# Substitutions in a minibinder against a DUF1398 protein

The target was a DUF1398 domain-containing protein from Pseudooceanicola.

Target sequence: MADIEKAHAVVDPDGVNDYLSALRQLGVAYYVSHICDGHSDFYDAAGNKLSTAPIHDRLTVAEQVDPKAAKLALGQHGRGETDYLTFARQLADAGIETWLMDPRARTCTFCCRAGEKLFSAPL

Starting binder: MSEDERLRRRLREIVEELEAMLEMLEEDPESVDMRKAKIFILELLSKLFQNMKRLKKNYKKYFKLPFKIIDALQKYRRERRRRRRRRRREDQ

A model of the two together, with the target as the first chain:
């Protein structure tokens, strides 16, 4: 029983719910994270923007897109196998420029340099 | 220094700045830059989300402070609106 409860705590839906609740209470409608330096642009419903500082040195985002590699990287990171910088490098190499987080839909959408949507993944 | 140690050190730094901001909201709320406060909270939330699986059981302890500050900001906003309404009535 304790091990089953511990396994569910590792997947921690309360942590995701707390995160989404905090974004909502701050008035965030969606945000866009930029793979090249890790900064994010947070938007409210009126379109006002707050931006965070870059978190890593600039990465070159590949022009050629590899959605299969991007999905593998996302899976590895979602299982805790990579830190965020490793994940960002893998996405950049796969041609991912941005990801958009929609707290209401509970989805992340990954886009290439040209701005084209490549895929969405649930939270 | 490992990446996990680097992450925890940065989280402690952000927490310390947010704690100082929370004290200022209680002591002198007019001096608090609300835009700066939101950005710091968003930075903390981003790091928590980006590293959720690696932080595991420590993750929850970092969430108490963001909700405390969000609550304090909302309280200050409500009090500011009430004071503006009173001033407008008194000036008329």

Every structure and binding outcome described here was predicted by computation, and none was measured.

## Round 1: E3I and K38D

The binder's Glu3 lay near the target's like-charged Asp83, and its Lys38 rested against target Leu50. The calculation strongly disfavored the pair, so the starting binder remained the working design. Ile3 found no lasting partner, Asp38 still met Leu50, and binder Phe49 lost target Leu123. A short, charged side chain beside leucine may have been costly, though neither substitution was tested alone.

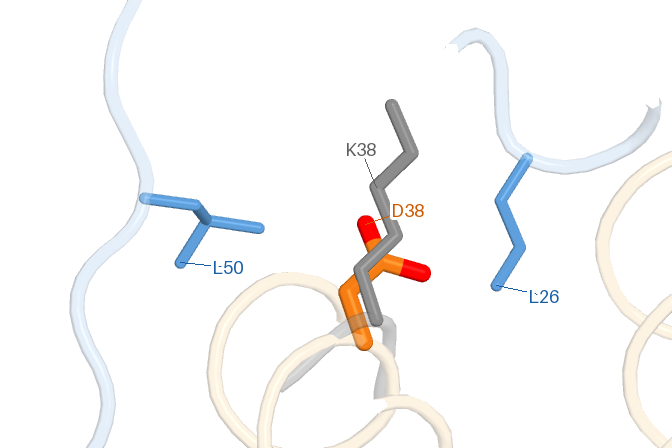
K38D near target Leu26 and Leu50, with the old side chain gray, the new one orange and target residues blue. In every panel, a dashed line is a polar contact in that particular model; the text goes by what most predictions agree on, which may be fewer bonds.

## Round 2: K53H and F63M

Lys53, in the binder's second helix, touched target Arg79 and Gly80, while Phe63, in its third, touched target Asp18 and Tyr19. The result was a predicted gain, and both substitutions entered the working design.

His53 contacted target His8, Val11, Gly78 and Gly80 and hydrogen-bonded to the Gly78 backbone. Met63 kept only Asp18. Binder Phe49 and Met52 picked up target His8 and Asp12, respectively, while binder Gln50 lost a backbone hydrogen bond with target His77. A compact ring may have fitted better than lysine, but the credit belonged to the pair.

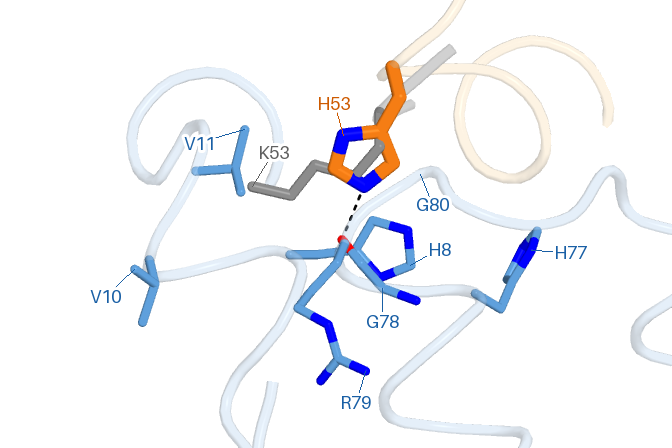
K53H among target His8, Val11, Gly78, Arg79 and Gly80.

## Round 3: L45Y and M52E

Binder Leu45 sat against Tyr19 and Ala22 on a target helix, and binder Met52 against target Asp12, Gly15 and Val16. A large predicted loss followed. The variant could not be placed reliably on the target, so crowding by tyrosine and repulsion between glutamate and Asp12 were only conjectures.

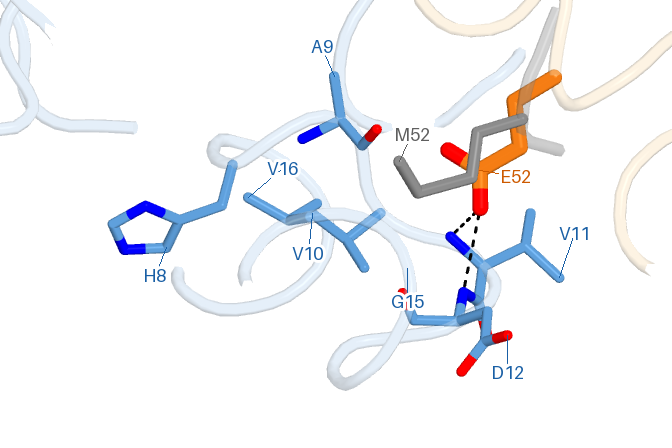
M52E with target Asp12, Gly15 and Val16.

## Round 4: R35K and R54A

The binder's Arg35 contacted target Leu50, and its Arg54 contacted target Asp83. The calculation was indifferent, and neither substitution was kept. Lys35 preserved the Leu50 contact, Ala54 had no regular partner, and binder Lys38 reached target Leu26. The contact with Asp83 appeared dispensable.

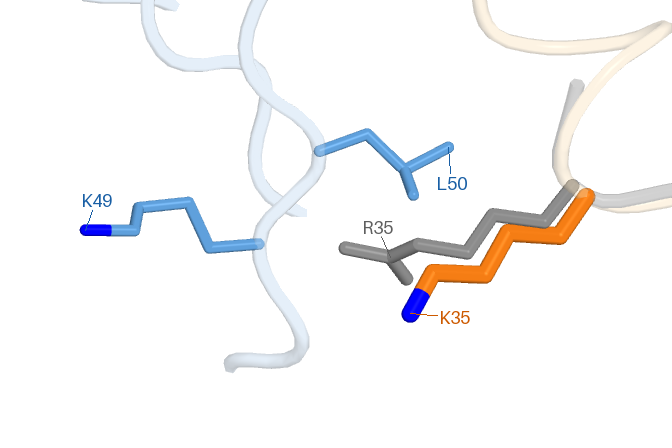
R35K beside target Lys49 and Leu50.

## Round 5: K38M, S46E and Q50N

In the binder's second helix, Lys38 touched target Leu50, Ser46 grazed target Tyr19 and Phe42, and Gln50 lay against target Tyr84. The calculation favored this set, and all three joined the working design.

Met38 spanned target Leu26 and Leu50, a natural setting for a nonpolar chain. Glu46 reached the target's strands, hydrogen-bonding to Ser33 and Ser40 and leaning on Phe42. Asn50 kept Tyr84 and restored the backbone hydrogen bond with target His77. Binder Phe49 gained target Met101, although binder Leu42, Glu43 and Phe67 each gave up some packing. Fuller coverage of the leucines and strands plausibly helped, but the individual contributions were not separated.

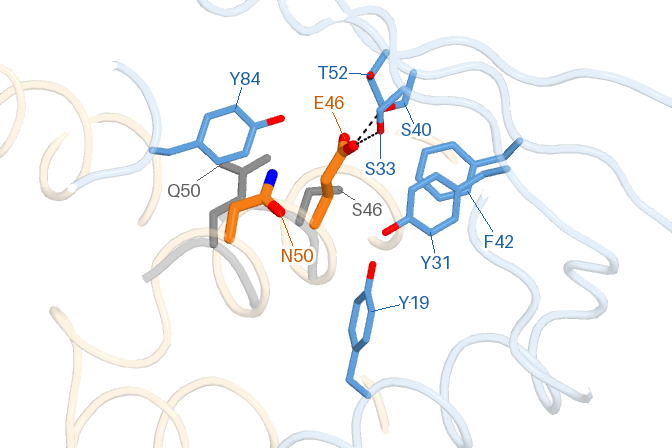
S46E and Q50N with target Ser33, Ser40, Phe42 and Tyr84.

## Round 6: F49E and R54Y

Binder Phe49 nestled among target His8, Tyr19 and Met101, and binder Arg54 touched target Asp83. This pair was disfavored by the calculation and dropped. Glu49 retained only Tyr19, and Tyr54 made no lasting contact. Binder Glu46 traded its hydrogen bond with target Ser33 for one with Thr52, and the bond to target His77 disappeared. Since Arg54 had seemed dispensable, placing a charge in the largely hydrophobic site of Phe49 was the likelier cause.

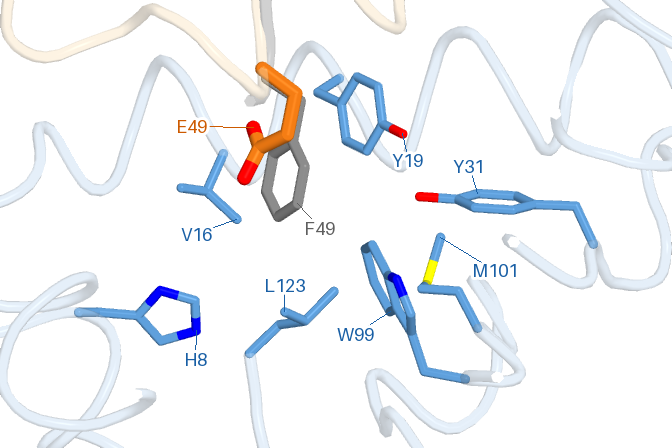
F49E near target His8, Tyr19 and Met101.

## Round 7: I39K and K60R

Binder Ile39 rested on target Leu50, whereas binder Lys60 had no regular partner. The prediction hardly moved, and the working design stood. Lys39 still touched Leu50, presumably through its hydrocarbon stem. Arg60 formed a salt bridge with target Asp12, but exposed ion pairs often contribute little because water competes for both charges.

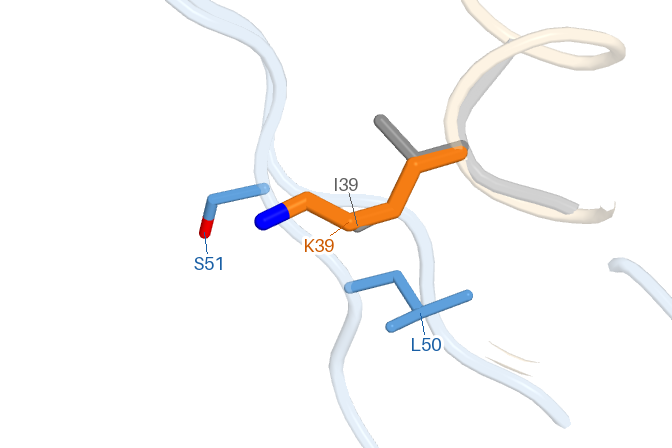
I39K beside target Leu50 and Ser51.

## Round 8: M24L, I39K and D91P

Of these binder residues, only Ile39 consistently met the target, at Leu50. There was no appreciable predicted change, and nothing was carried forward. Lys39 again held that contact, while Leu24 and Pro91 stayed out of the interface, which probably explained their silence.

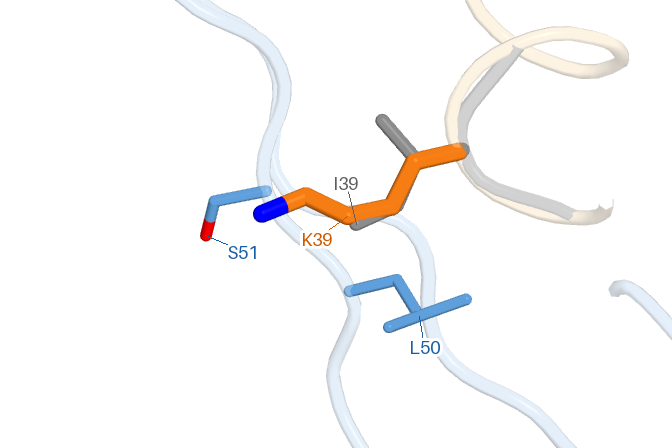
I39K with target Leu50 and Ser51.

## Round 9: I41L, M52R and K61R

Binder Ile41 touched target Leu26, binder Met52 covered target Asp12, Gly15 and Val16, and binder Lys61 had no steady partner. The calculation rated the variant level with the working design, which was retained. Leu41 preserved its contact, Arg52 merely brushed Val16, and Arg61 stayed free. Methionine's packing at position 52 seemed to matter little.

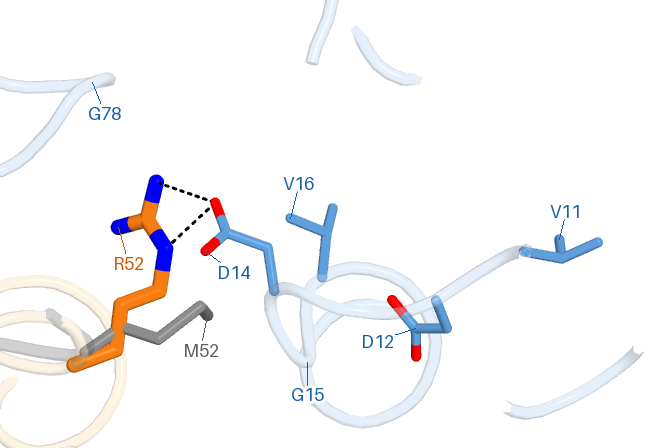
M52R near target Asp12, Gly15 and Val16.

## Round 10: I39K and N51H

The binder's Ile39 lay on target Leu50, and its Asn51 just reached target Tyr84. The predicted outcome was neutral, so both were left in place. Lys39 and His51 reproduced those contacts. The hydrogen bonds to target Ser33 and His77 vanished while one to Thr52 appeared, suggesting that this polar network could rearrange cheaply.

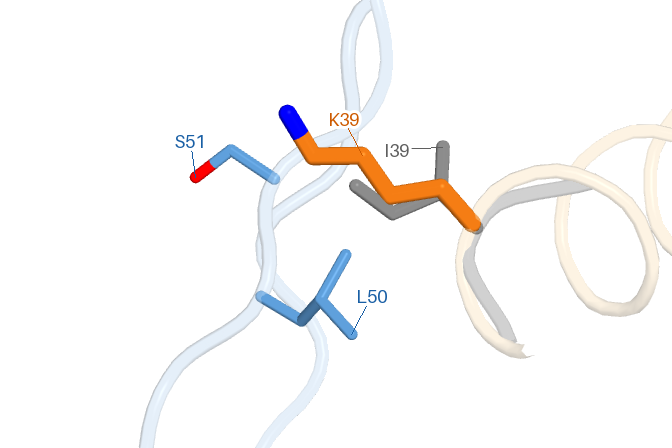
I39K next to target Leu50 and Ser51.

## Round 11: E3Q and E46I

Binder Glu3 now touched target Leu85, and binder Glu46 hydrogen-bonded to target Ser33 and Ser40 while contacting Phe42. The calculation showed no preference, and the working design stayed. Gln3 kept Leu85, and Ile46 settled against target Tyr31 and Phe42. Nonpolar packing apparently could stand in for the serine hydrogen bonds.

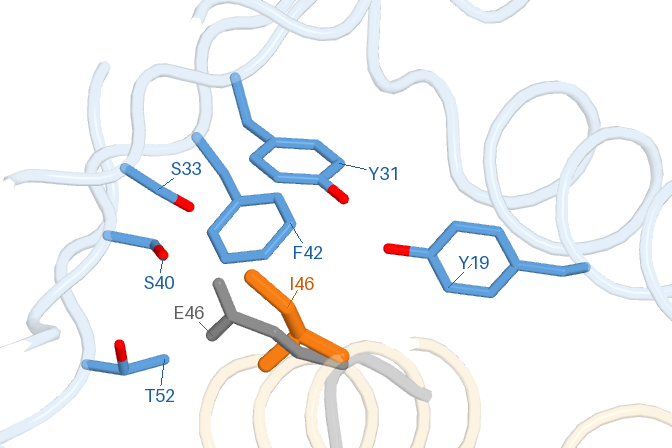
E46I among target Tyr31, Ser33, Ser40 and Phe42.

## Round 12: L45A and I70F

Binder Leu45 contacted target Tyr19 and Ala22, and binder Ile70 contacted Ala22, Gln25 and Leu26 on the same helix. The pair gave a predicted loss and was discarded. Ala45 held only Tyr19, Phe70 held only Leu26, and binder Met63 and Phe67 moved off target Asp18. Shrinking one side chain while enlarging the other probably spoiled the fit around Ala22.

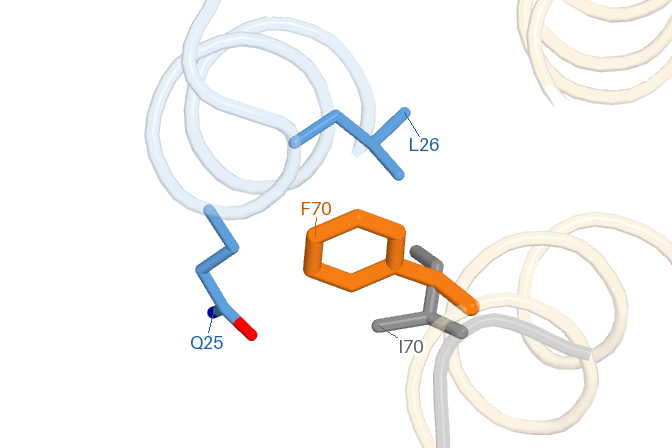
I70F near target Gln25 and Leu26, with the old binder laid onto the new pose.

## Round 13: L42E and Y59F

The binder's Leu42 sat against the target's Phe42 and Leu50. Binder Tyr59 lay on target Gly15 and hydrogen-bonded to its backbone. The variant was heavily disfavored by the calculation, and no dependable binding arrangement emerged. Burying a carboxylate against hydrophobic residues, removing the hydroxyl that bonded to Gly15, or both could have been responsible.

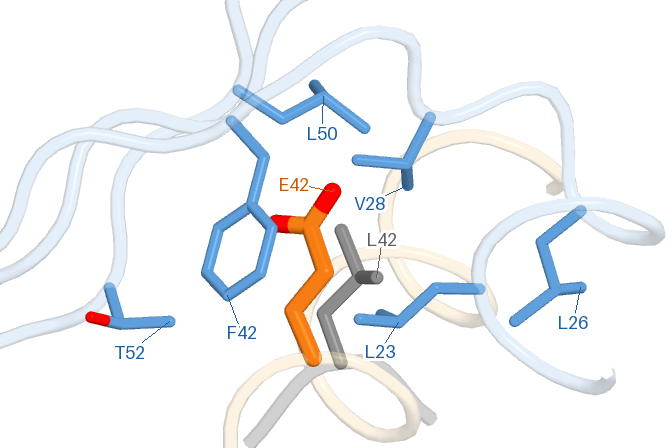
L42E near target Phe42 and Leu50, with the variant laid onto the earlier design's pose.

## Round 14: E43T, L45Y and F67H

On the binder, Glu43 skimmed target Thr52, Leu45 touched target Tyr19 and Ala22, and Phe67 touched target Asp18 and Ala22. The predicted loss was large. Thr43 still skimmed Thr52, and Tyr45 extended to target Leu26, but His67 disengaged and binder Ile70 lost target Ala22 and Gln25. The bulky tyrosine may have pushed the binder's third helix away, although the more polar histidine could also have loosened it.

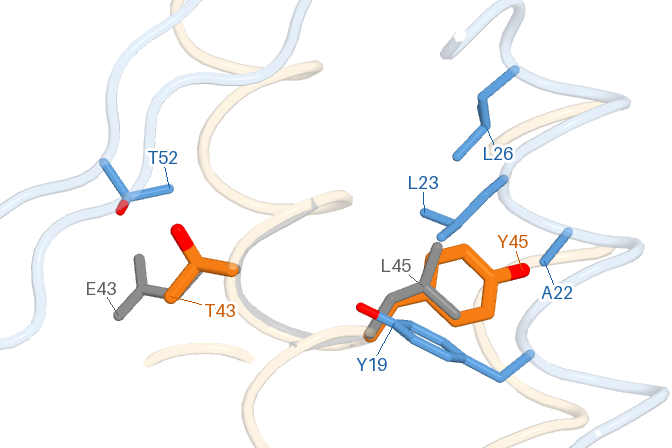
L45Y and E43T with target Tyr19, Ala22, Leu26 and Thr52.

## Round 15: F49M and F67L

Binder Phe49 contacted target His8, Tyr19 and Met101, and binder Phe67 lay over target Asp18 and Ala22. The calculation disfavored replacing both rings, so they stayed. Met49 touched target Val16 and Tyr19, while Leu67 scarcely reached its predecessor's partners. Reduced coverage of the target helix was a plausible cause, though the shift at position 49 may have contributed.

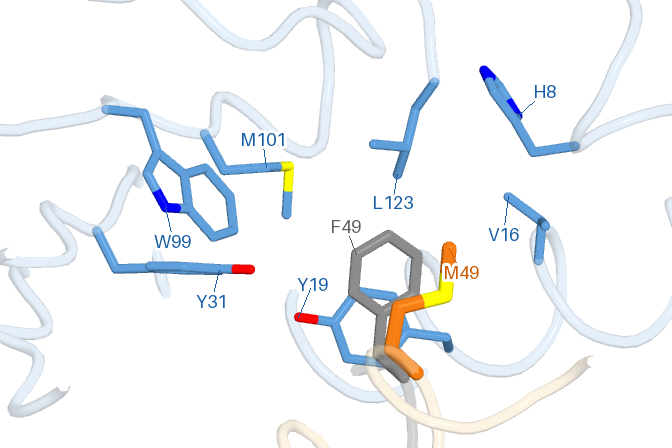
F49M among target His8, Val16, Tyr19 and Met101.

## Round 16: E3F and M52N

Binder Glu3 touched target Leu85, and binder Met52 touched target Asp12, Gly15 and Val16. The pair brought neither a predicted gain nor a loss and was not adopted. Phe3 spread across target Asp83, Tyr84 and Leu85, Asn52 moved to target Val11, and binder Lys60 formed a salt bridge with Asp12. The new contacts may simply have offset those lost.

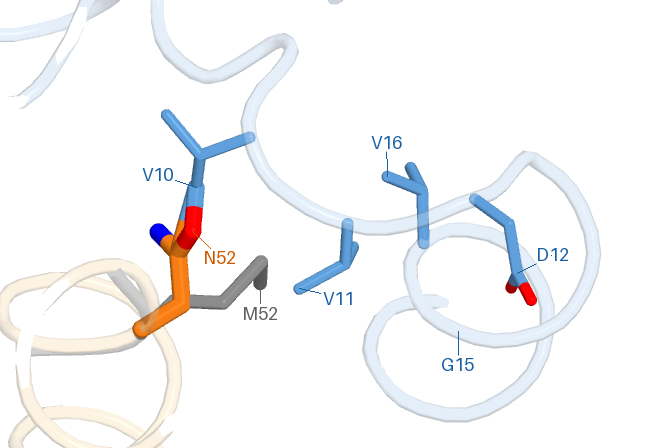
M52N near target Val11, Asp12, Gly15 and Val16.

## Round 17: L45Y and M52E

This pair returned on the updated working design, where Leu45 still met target Tyr19 and Ala22, and Met52 met target Asp12, Gly15 and Val16. Once more, the calculation strongly disfavored it. Tyr45 added target Leu26, and Glu52 hydrogen-bonded to the Asp12 backbone while lying near that residue's negative charge. Repulsion may have hurt, but L45Y was common to three large predicted losses, making excess bulk a leading suspect.

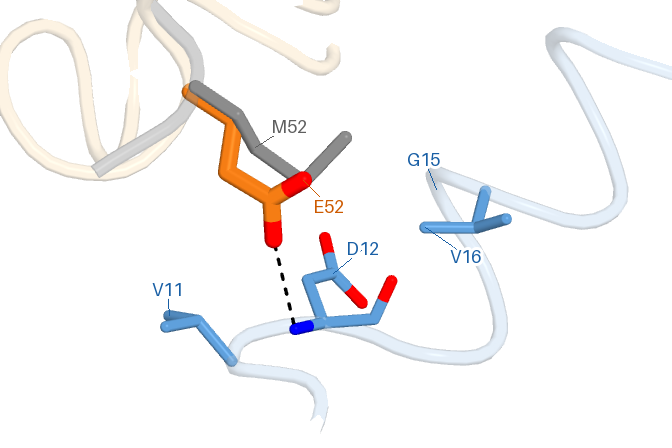
M52E beside target Val11, Asp12, Gly15 and Val16.

## Round 18: E46Y and F49M

Binder Glu46 engaged target Ser33, Ser40 and Phe42, and binder Phe49 engaged target His8, Tyr19 and Met101. The prediction was essentially unchanged, as was the working design. Tyr46 packed against target Tyr31, Ser33, Tyr84 and Trp99, hydrogen-bonding to Ser33 and Tyr84. Met49 again met target Val16 and Tyr19. Either methionine sufficed there, implicating F67L in round 15, or the tyrosine compensated for it.

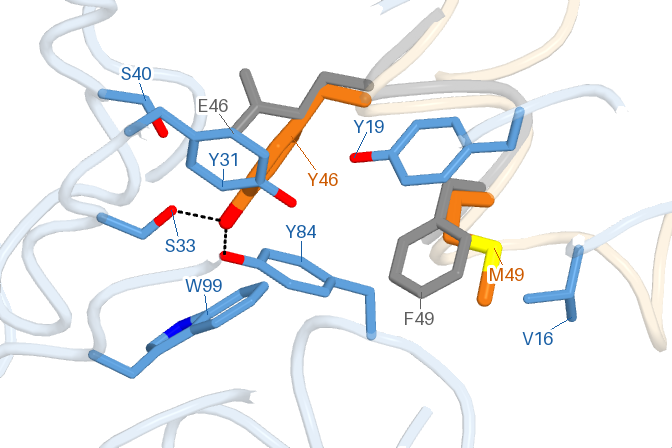
E46Y and F49M with target Val16, Tyr19, Tyr31, Ser33, Tyr84 and Trp99.

## Round 19: E3P, S31A and M52R

Binder Glu3 touched target Leu85, Ser31 lay in a binder loop without a steady partner, and binder Met52 covered target Asp12, Gly15 and Val16. The calculation found little difference, and the substitutions were set aside. Pro3 and Ala31 made no lasting contacts, Arg52 only grazed target Asp14, and binder Phe49 lost target Met101. None of the surrendered contacts seemed essential.

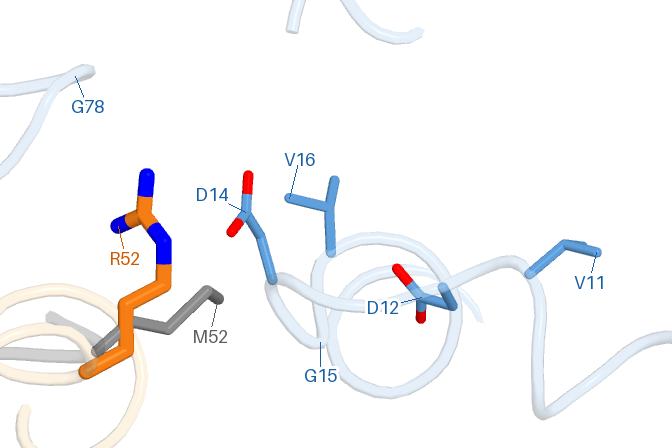
M52R near target Asp12, Asp14, Gly15 and Val16.

## The final design

The best design came from round 5 and carried K38M, S46E, Q50N, K53H and F63M. It represented a large predicted gain over the start, with a confidently modelled interface.

Final binder: MSEDERLRRRLREIVEELEAMLEMLEEDPESVDMRKAMIFILELLEKLFNNMHRLKKNYKKYMKLPFKIIDALQKYRRERRRRRRRRRREDQ

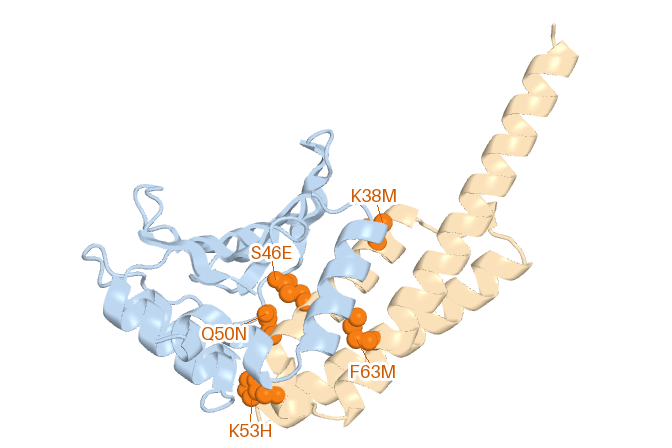
The final complex, with the target pale blue, the binder pale orange and side chains that differ from the start as orange spheres.

## What the target wants from a binder

The predictions favored nonpolar coverage of the target helix from Gly15 to Leu26 and of nearby Phe42 and Leu50. On the binder, that meant methionine at 38, leucine at 42 and 45, isoleucine or leucine at 41, phenylalanine or possibly methionine at 49, phenylalanine at 67 and isoleucine at 70. Tyr59 supplied a hydrogen bond to the target backbone, and Asn50, His53 and Met63 arrived in favored combinations.

Binder position 46 accepted glutamate, isoleucine or tyrosine, all of which reached the target's strands. Positions 3, 35, 39, 52 and 54 tolerated some replacements, and an added salt bridge to target Asp12 brought no predicted gain.

The predictions argued against acidic residues at binder positions 38, 42, 49 and 52, tyrosine or alanine at 45, phenylalanine at 59 or 70, and smaller side chains at 67. Each warning came from combined substitutions, so none was established for a single position alone.